Engineer: The target is a DUF1798 family protein from Bacillaceae: MDNHKQLRFLSLTKELRKLTKKMYDFVDIEMTKERYEERFFTEFKPFADEVHYKASEWKELAMEWVDYESPKYIYTMQITNLFDNITGMAITVCQPRARKKNVIETIKSIEYILQTIESQMHVSIEGAGTTCDRS

The starting nanobody, numbered sequentially rather than by an antibody scheme, is: QVQLVETGGGSVQAGDSLTLSCAASERIDNFKAIGWYRQVPGKEREPVAALRIWPGFTNYADSVEGRFTISRDNAKNTMYLRMSSLKPEDTAVYYCAALRRGRRTDEYDYWGQGTQVTVSS

The predicted pose of the binder on its target:
């Protein structure tokens, strides 16, 4: 994985974290069918499209990164699951929904994985990475 | 088998600067991370500086922040610790360390044998 791809991967990871935080803005909106339809083409579709395009490129780079860096806590299954979750949530978070608790839990799960991936790019002063193993 | 060899230690006066070198038997790109540790006789080895080779992020012990700089030169297979504004408290044996790519671990795999730094008041 060359330096250009690694810098792009870091940039996309930060962008997806920003987009994930924006999802909270949609959770608190009282959404009716009429309000959803009024805002679909100007706000909701562009948001979901942006998440999809960035997450698609991010997924390819993340798979390469896992192979190249062998990060301690991140495997290819988590990359696939994150892609499915973030692209799906970008669509559903804007819709009228009765189950806000499940939406918030999914957003938090997405945030946690993206934050973990970004932290795996940094270095702890006490070791080469972040945490010690536990049995 | 990776070998790390420190050089550049010696005796200096407080306020002086000194640069330590650590030559590696492999390319720097073969490592995920490199670091410097130090040990005063009778005390535990303590971390000084660390660098994640990609994307180049660094971290420092509070006691050396702003005075020490970790770096590398990929063409020479060498990593460095530039020490400025040295204090008598910096007197120690300094060790370089490296973590090779291909392992799912955060613990340094390879260590140098150390170089003495002595700072007189």
């Amino acid at each position: 994985m060359d330096n250009h791809k690694q810098l792009r991967f870091l940039s996309l990871t930060k962008e997806l974290r920003k987009l994930t935080k924006k999802m909270y803005d949609f959770v608190d909106i009282e959404m009716t069918k009429e309000r959803y339809e009024e805002r679909f083409f100007t706000e909701f579709k562009p948001f979901a499209d942006e998440v999809h395009y960035k997450a698609s490129e991010w997924k390819e780079l993340a798979m390469e990164w896992v192979d190249y860096e062998s990060p301690k806590y991140i495997y290819t299954m988590q990359i696939t699951n994150l892609f499915d979750n973030i692209t799906g949530m970008a669509i559903t978070v804007c819709q009228p929904r009765a189950r806000k608790k499940n939406v918030i839990e999914t957003i938090k799960s997405i945030e946690y994985i993206l934050q973990t991936i970004e932290s795996q790019m940094h270095v702890s002063i006490e070791g080469a990475g972040t945490t010690c193993d536990r049995s | 088998q990776v070998q790390l060899v420190e050089t550049g230690g010696g005796s200096v006066q407080a306020g002086d600067s000194l640069t330590l070198s650590c030559a590696a038997s492999e390319r720097i790109d073969n490592f995920k991370a490199i670091g410097w540790y130090r040990q005063v006789p009778g005390k535990e080895r303590e971390p000084v500086a660390a660098l994640r080779i990609w994307p180049g992020f660094t971290n420092y012990a509070d006691s050396v922040e702003g005075r020490f700089t970790i770096s590398r030169d990929n063409a020479k297979n060498t990593m460095y610790l530039r020490m400025s504004s040295l204090k008598p408290e910096d007197t120690a044996v300094y060790y370089c360390a490296a973590l090779r790519r291909g392992r799912r671990t955060d613990e340094y795999d390879y260590w140098g044998q150390g170089t003495q730094v002595t700072v007189s008041s």

How does it sit?

Analyst: All structures and binding effects here are computed predictions, not measurements. The binder's CDR2 lies against the target's Gln6 and its Gln120 to Val123 stretch. CDR1 and CDR3 meet the target around Tyr68 to Tyr75, while CDR3 and the framework share its Ile125 to Gly129 segment.

Engineer: Does p.Gly102Leu weaken or strengthen binding?

Analyst: It greatly weakens predicted binding. Gly102, in CDR3, only grazes target Ser70, and with leucine no reliable pose emerges. The loop may need glycine's small size or backbone freedom.

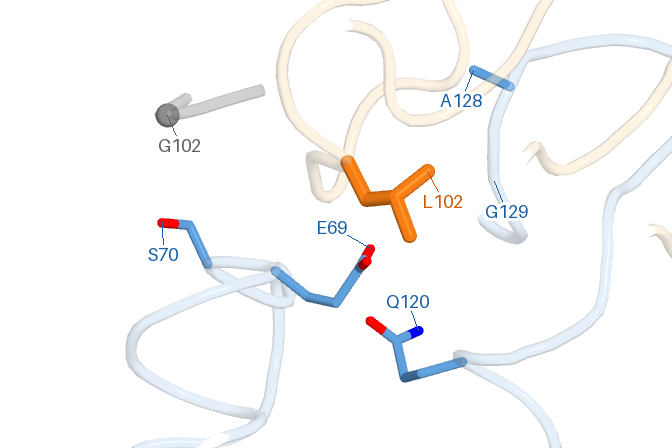
p.Gly102Leu overlaid on the parent's pose near target Ser70, with the old side chain gray, the new one orange and target residues blue. In every panel, a dashed line is a polar contact in that particular model; some don't hold up in repeat predictions, and the text doesn't count them.

Engineer: Would p.Arg52Met make the binder worse or better?

Analyst: Far worse, in the prediction. CDR2's Arg52 forms a salt bridge with target Glu69 and hydrogen bonds to the target backbone at Gln120 and Ala128. Methionine keeps much of the length but lacks that chemistry, and its pose is uncertain.

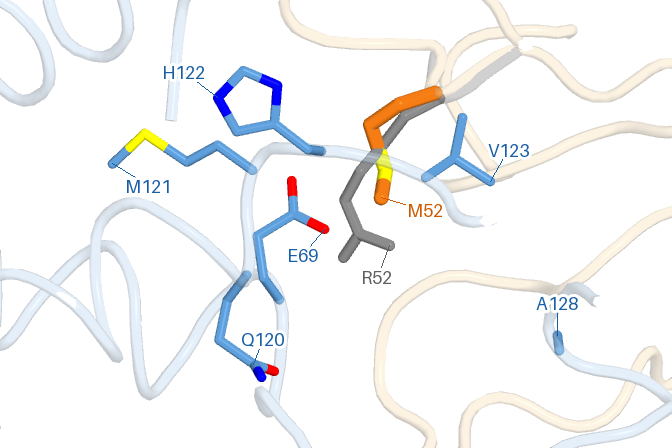
p.Arg52Met with target Glu69, Gln120 and Val123.

Engineer: Up, down or flat for p.Asp106Asn?

Analyst: Predicted binding goes down. CDR3's Asp106 makes a backbone hydrogen bond with target Ala128 and rests on Gly129. Asparagine could keep both, yet the variant has no dependable placement, so the lost charge may matter.

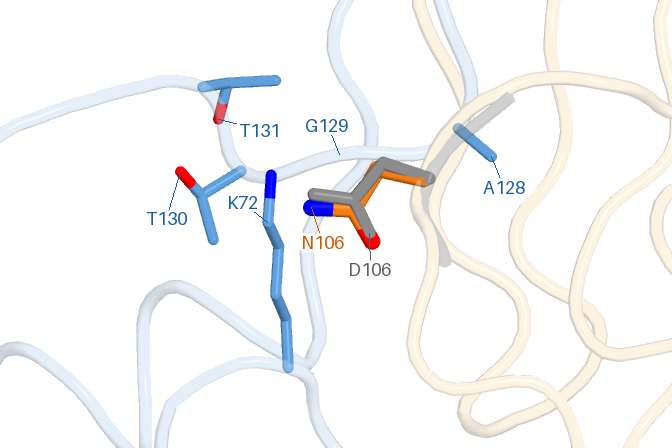
p.Asp106Asn with target Lys72, Ala128 and Gly129.

Engineer: Does p.Gly102Phe damage binding?

Analyst: It does; modelled binding suffers badly. A ring replaces the glycine beside target Ser70, and the complex stays unresolved, perhaps through crowding or loop strain.

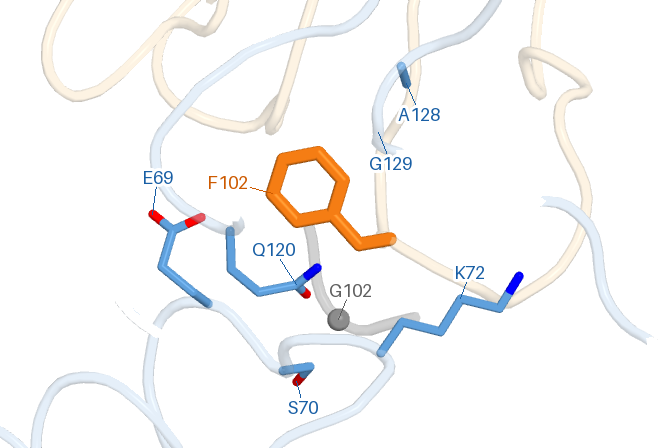
p.Gly102Phe on the parent's pose, near target Glu69, Ser70 and Lys72.

Engineer: Would I regret ordering p.Arg52Phe?

Analyst: Probably; expected binding is much worse, with no clear pose. A ring might mimic arginine's packing on target Met121 to Val123, but like methionine it cannot pair with Glu69. The position seems to need arginine's charged, hydrogen-bonding tip.

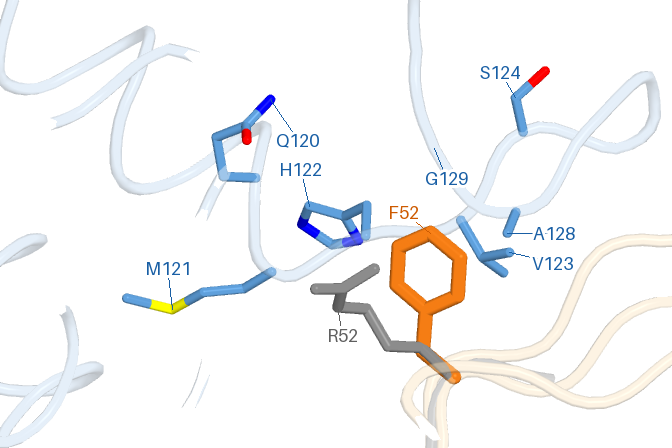
p.Arg52Phe on the parent's pose, beside target Met121, His122 and Val123.

Engineer: How does p.Lys32Asp compare with the parent?

Analyst: It is predicted to underperform by a wide margin. CDR1's Lys32 hydrogen bonds to the backbone of target Glu69 and Ser70. Aspartate is shorter, cannot donate to backbone carbonyls and brings negative charge near Glu69, which may be why no firm pose appears.

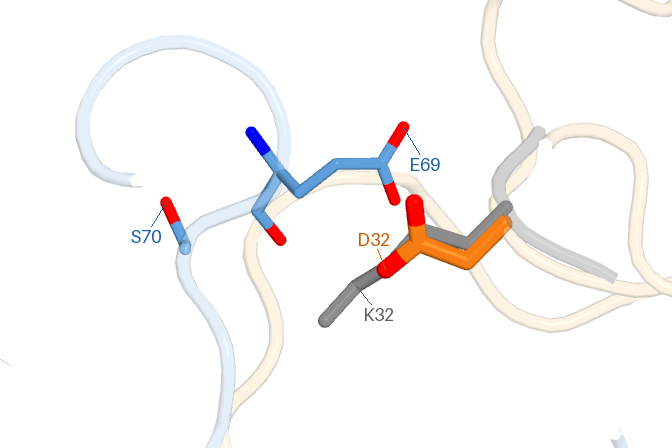
p.Lys32Asp on the parent's pose, by target Glu69 and Ser70.

Engineer: Does p.Trp54Thr weaken binding or strengthen it?

Analyst: It strengthens predicted binding, and this variant becomes the parent. CDR2's Trp54 hydrogen bonds to target Gln6 and lies against Gln6 and Met121. Threonine contacts target Asn3, Gln6 and Tyr68, bonding to Gln6 through its backbone and also hydrogen bonding to Tyr68. The binder's Pro55 gains contact with target Gln6 and Leu7, so the smaller residue plausibly lets the loop settle against that helix.

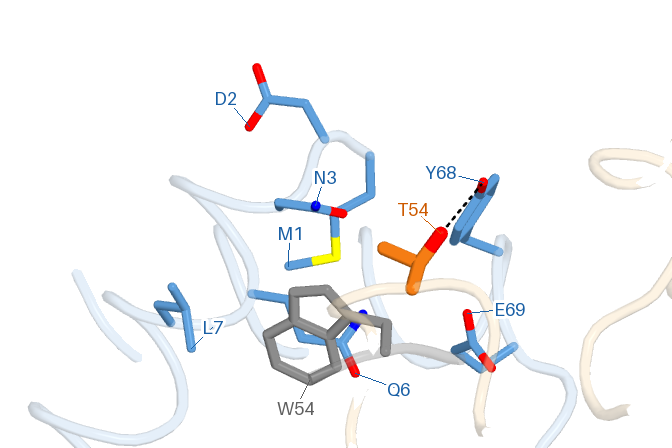
p.Trp54Thr with target Asn3, Gln6, Leu7 and Tyr68.

Engineer: Would p.Gly102Gln make this parent worse or better?

Analyst: Much worse, as modelled. Glutamine offers a polar partner for target Ser70, which glycine only brushes, but there is no convincing pose. Greasiness alone seems not to explain the earlier losses here.

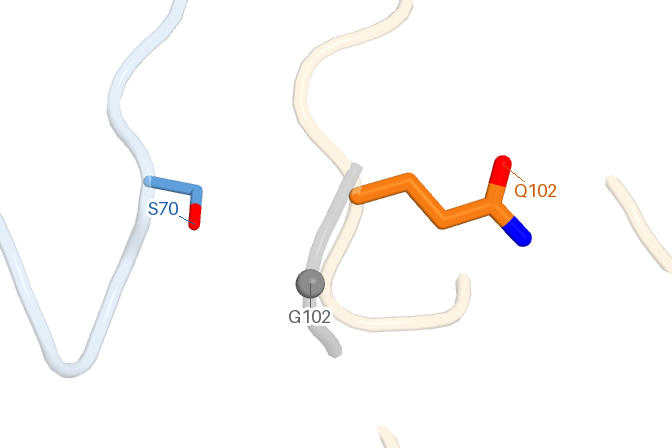
p.Gly102Gln on the parent's pose, near target Ser70.

Engineer: Is p.Leu51Ala up, down or flat?

Analyst: Down, in the prediction. At this CDR2 position, both residues make only marginal contact with target Val123, but the binder's Thr54 loses its packing on target Tyr68. Leucine may support the loop's shape from behind.

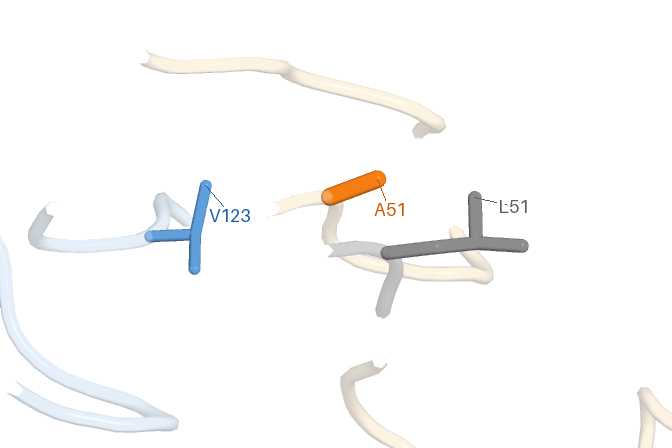
p.Leu51Ala near target Val123.

Engineer: Assess whether p.Arg104Lys damages binding.

Analyst: It does; computed binding suffers. Like CDR3's Arg104, lysine lies against target Ser70 and Tyr75 and hydrogen bonds to the backbone of Pro71 and Ile74. The contacts don't explain the drop, though arginine's broad, flat tip may fit better.

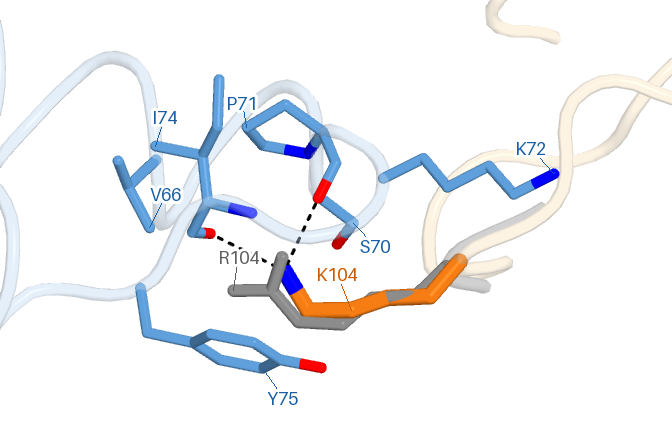
p.Arg104Lys with target Ser70, Pro71, Ile74 and Tyr75.

Engineer: Is p.Arg104Asp an order I'd regret?

Analyst: Probably; predicted binding falls steeply, and the pose becomes doubtful. Aspartate lacks both the reach and the hydrogen-bond donors that arginine presents to the target backbone at Pro71 and Ile74.

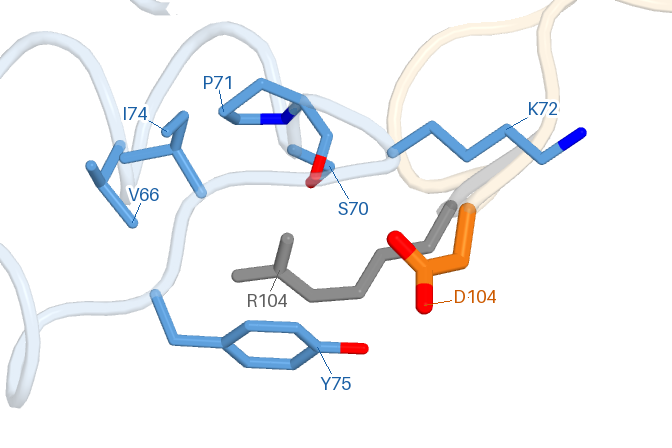
p.Arg104Asp on the parent's pose, near target Pro71, Ile74 and Tyr75.

Engineer: Evaluate p.Gly102Ala against the parent.

Analyst: It is expected to fall far short. Even a methyl group near target Ser70 leaves the binder without a trustworthy placement. That suggests CDR3 needs a backbone turn, or a tight fit, that only glycine allows.

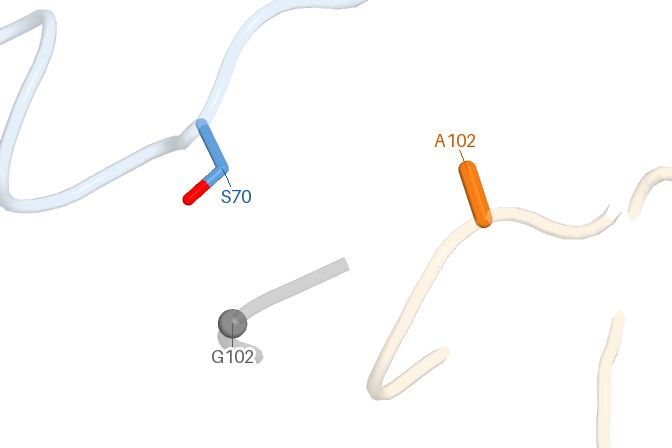
p.Gly102Ala on the parent's pose, beside target Ser70.

Engineer: Is binding weaker or stronger with p.Asn59Met?

Analyst: Much weaker, by the prediction, with no settled pose. CDR2's Asn59 hydrogen bonds to the backbone of target Val123 and nestles against Val123 and Ile125. Those neighbours are hydrophobic, but the backbone likely needs a polar partner, which methionine hardly provides.

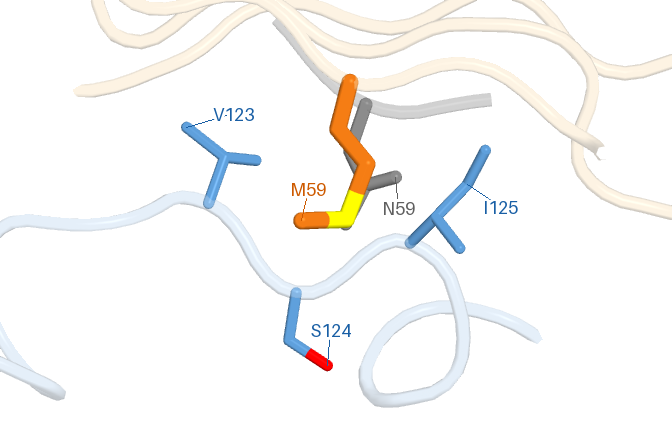
p.Asn59Met with target Val123, Ser124 and Ile125.

Engineer: Hypothetically, is p.Ala50Tyr worse or better?

Analyst: Modelled binding is far worse. CDR2's Ala50 sits against target Val123, and the tyrosine variant cannot be placed with confidence. The ring probably takes space the target needs.

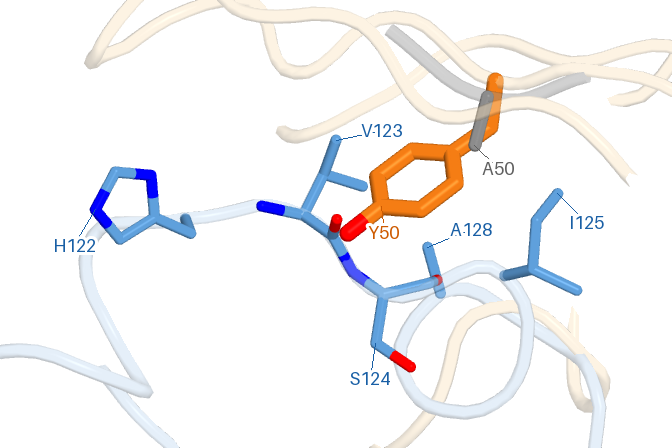
p.Ala50Tyr on the parent's pose, near target Val123 and Ile125.

Engineer: Up, down or flat with p.Asp106Leu?

Analyst: Computed binding goes down. In this parent, Asp106 forms a salt bridge with target Lys72. Leucine only skims target Gly127 to Gly129, and the binder's Ala50 loses its packing on target Val123. Together with the asparagine result, this suggests the negative charge helps.

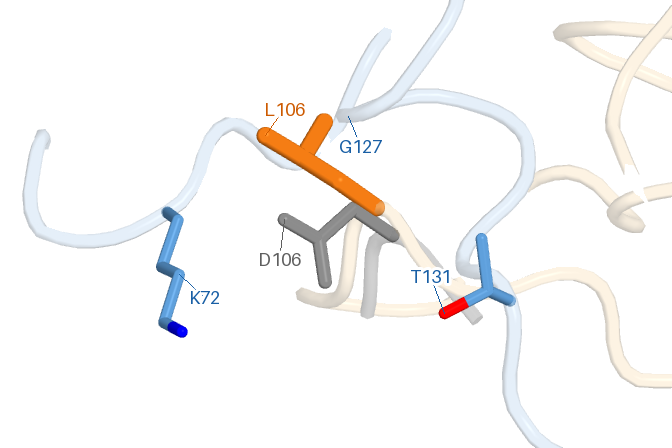
p.Asp106Leu with target Lys72, Gly127 and Thr131.

Engineer: Does p.Pro55Ile harm binding?

Analyst: It doesn't; predicted binding improves, and this becomes the parent. CDR2's Pro55 rests on target Asn3, Gln6 and Leu7. Isoleucine keeps Gln6 and Leu7, reaches Leu10 and Met121, and makes a backbone hydrogen bond to Asn3. The binder's Thr54 shifts its packing from target Asn3 to Asp2, and its backbone bond from Gln6 to Asn3. Fuller hydrophobic coverage and a backbone NH, which proline lacks, may both help.

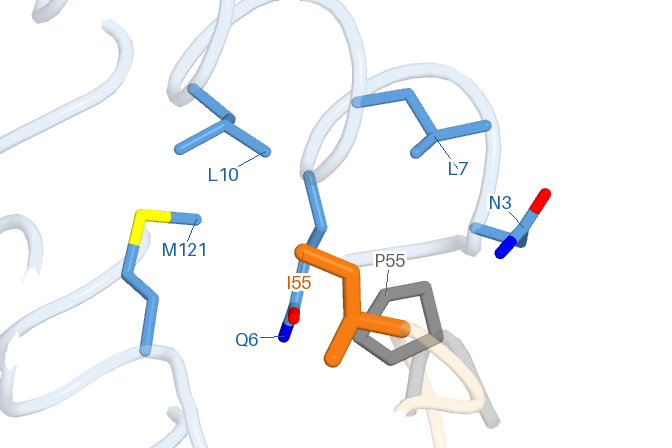
p.Pro55Ile with target Asn3, Gln6, Leu7, Leu10 and Met121.

Engineer: Would I regret p.Leu51Phe?

Analyst: Probably; expected binding is much worse, and the pose is unreliable. Leu51 hardly meets target Val123, so direct contacts explain little. Since alanine also loses, the loop may depend on leucine's particular size and shape.

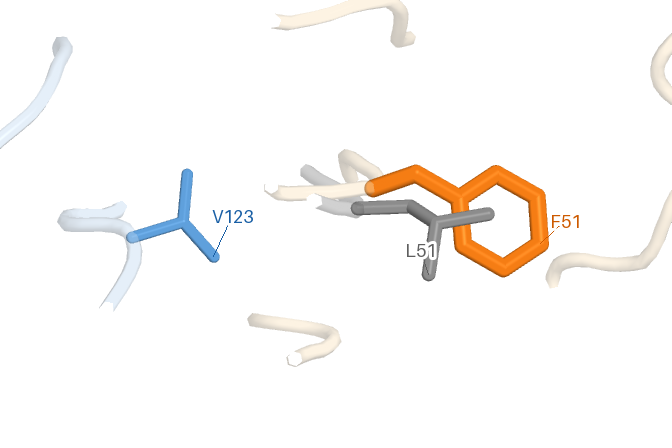
p.Leu51Phe on the parent's pose, near target Val123.

Engineer: How does p.Lys32Ile fare against the parent?

Analyst: It is predicted to lag far behind, with no credible pose. Isoleucine's side chain cannot make lysine's hydrogen bonds to the target backbone at Glu69 and Ser70. It is uncharged, so losing the long, positive donor, as with aspartate, seems enough to hurt.

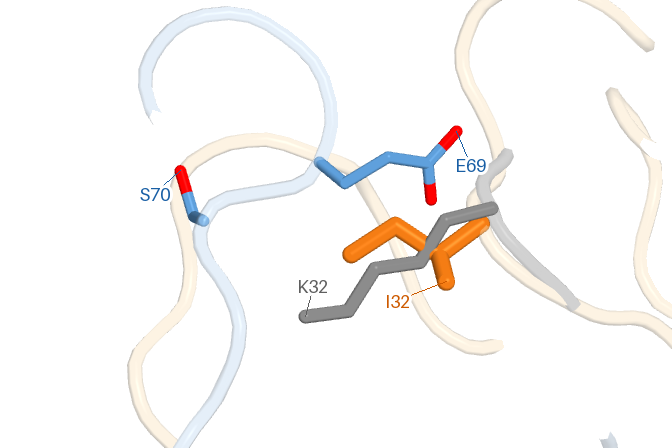
p.Lys32Ile on the parent's pose, by target Glu69 and Ser70.

Engineer: Which design is best overall?

Analyst: The one carrying p.Trp54Thr and p.Pro55Ile, predicted to bind far better than the start, with a confidently modelled interface: QVQLVETGGGSVQAGDSLTLSCAASERIDNFKAIGWYRQVPGKEREPVAALRITIGFTNYADSVEGRFTISRDNAKNTMYLRMSSLKPEDTAVYYCAALRRGRRTDEYDYWGQGTQVTVSS

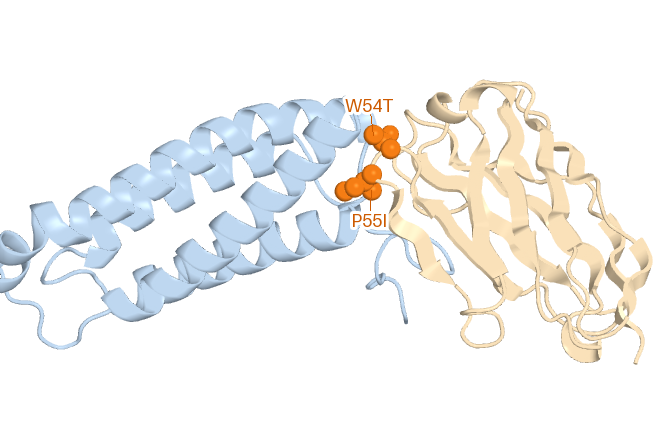
The final complex, with the target pale blue, the binder pale orange and the changed side chains as orange spheres.

Engineer: What does this target want from a binder?

Analyst: The predictions favor long, positive side chains facing its Glu69 to Tyr75 stretch: the binder's Arg52 for the Glu69 salt bridge, and Lys32 and Arg104 for backbone hydrogen bonds. Binder Arg101 also pairs with Glu69, though it is untested. Near the target's first helix, they favor small, polar Thr54 and branched, hydrophobic Ile55, which covers target Leu7, Leu10 and Met121. Beside target Val123, they favor a small Ala50 and a hydrogen-bonding Asn59, and near target Lys72, an acidic Asp106.

They argue against bulk at binder position 50 and against hydrophobic replacements for those polar contacts. Keep the binder's Gly102 and Leu51 too: they scarcely meet the target, yet every replacement tried lowers predicted binding.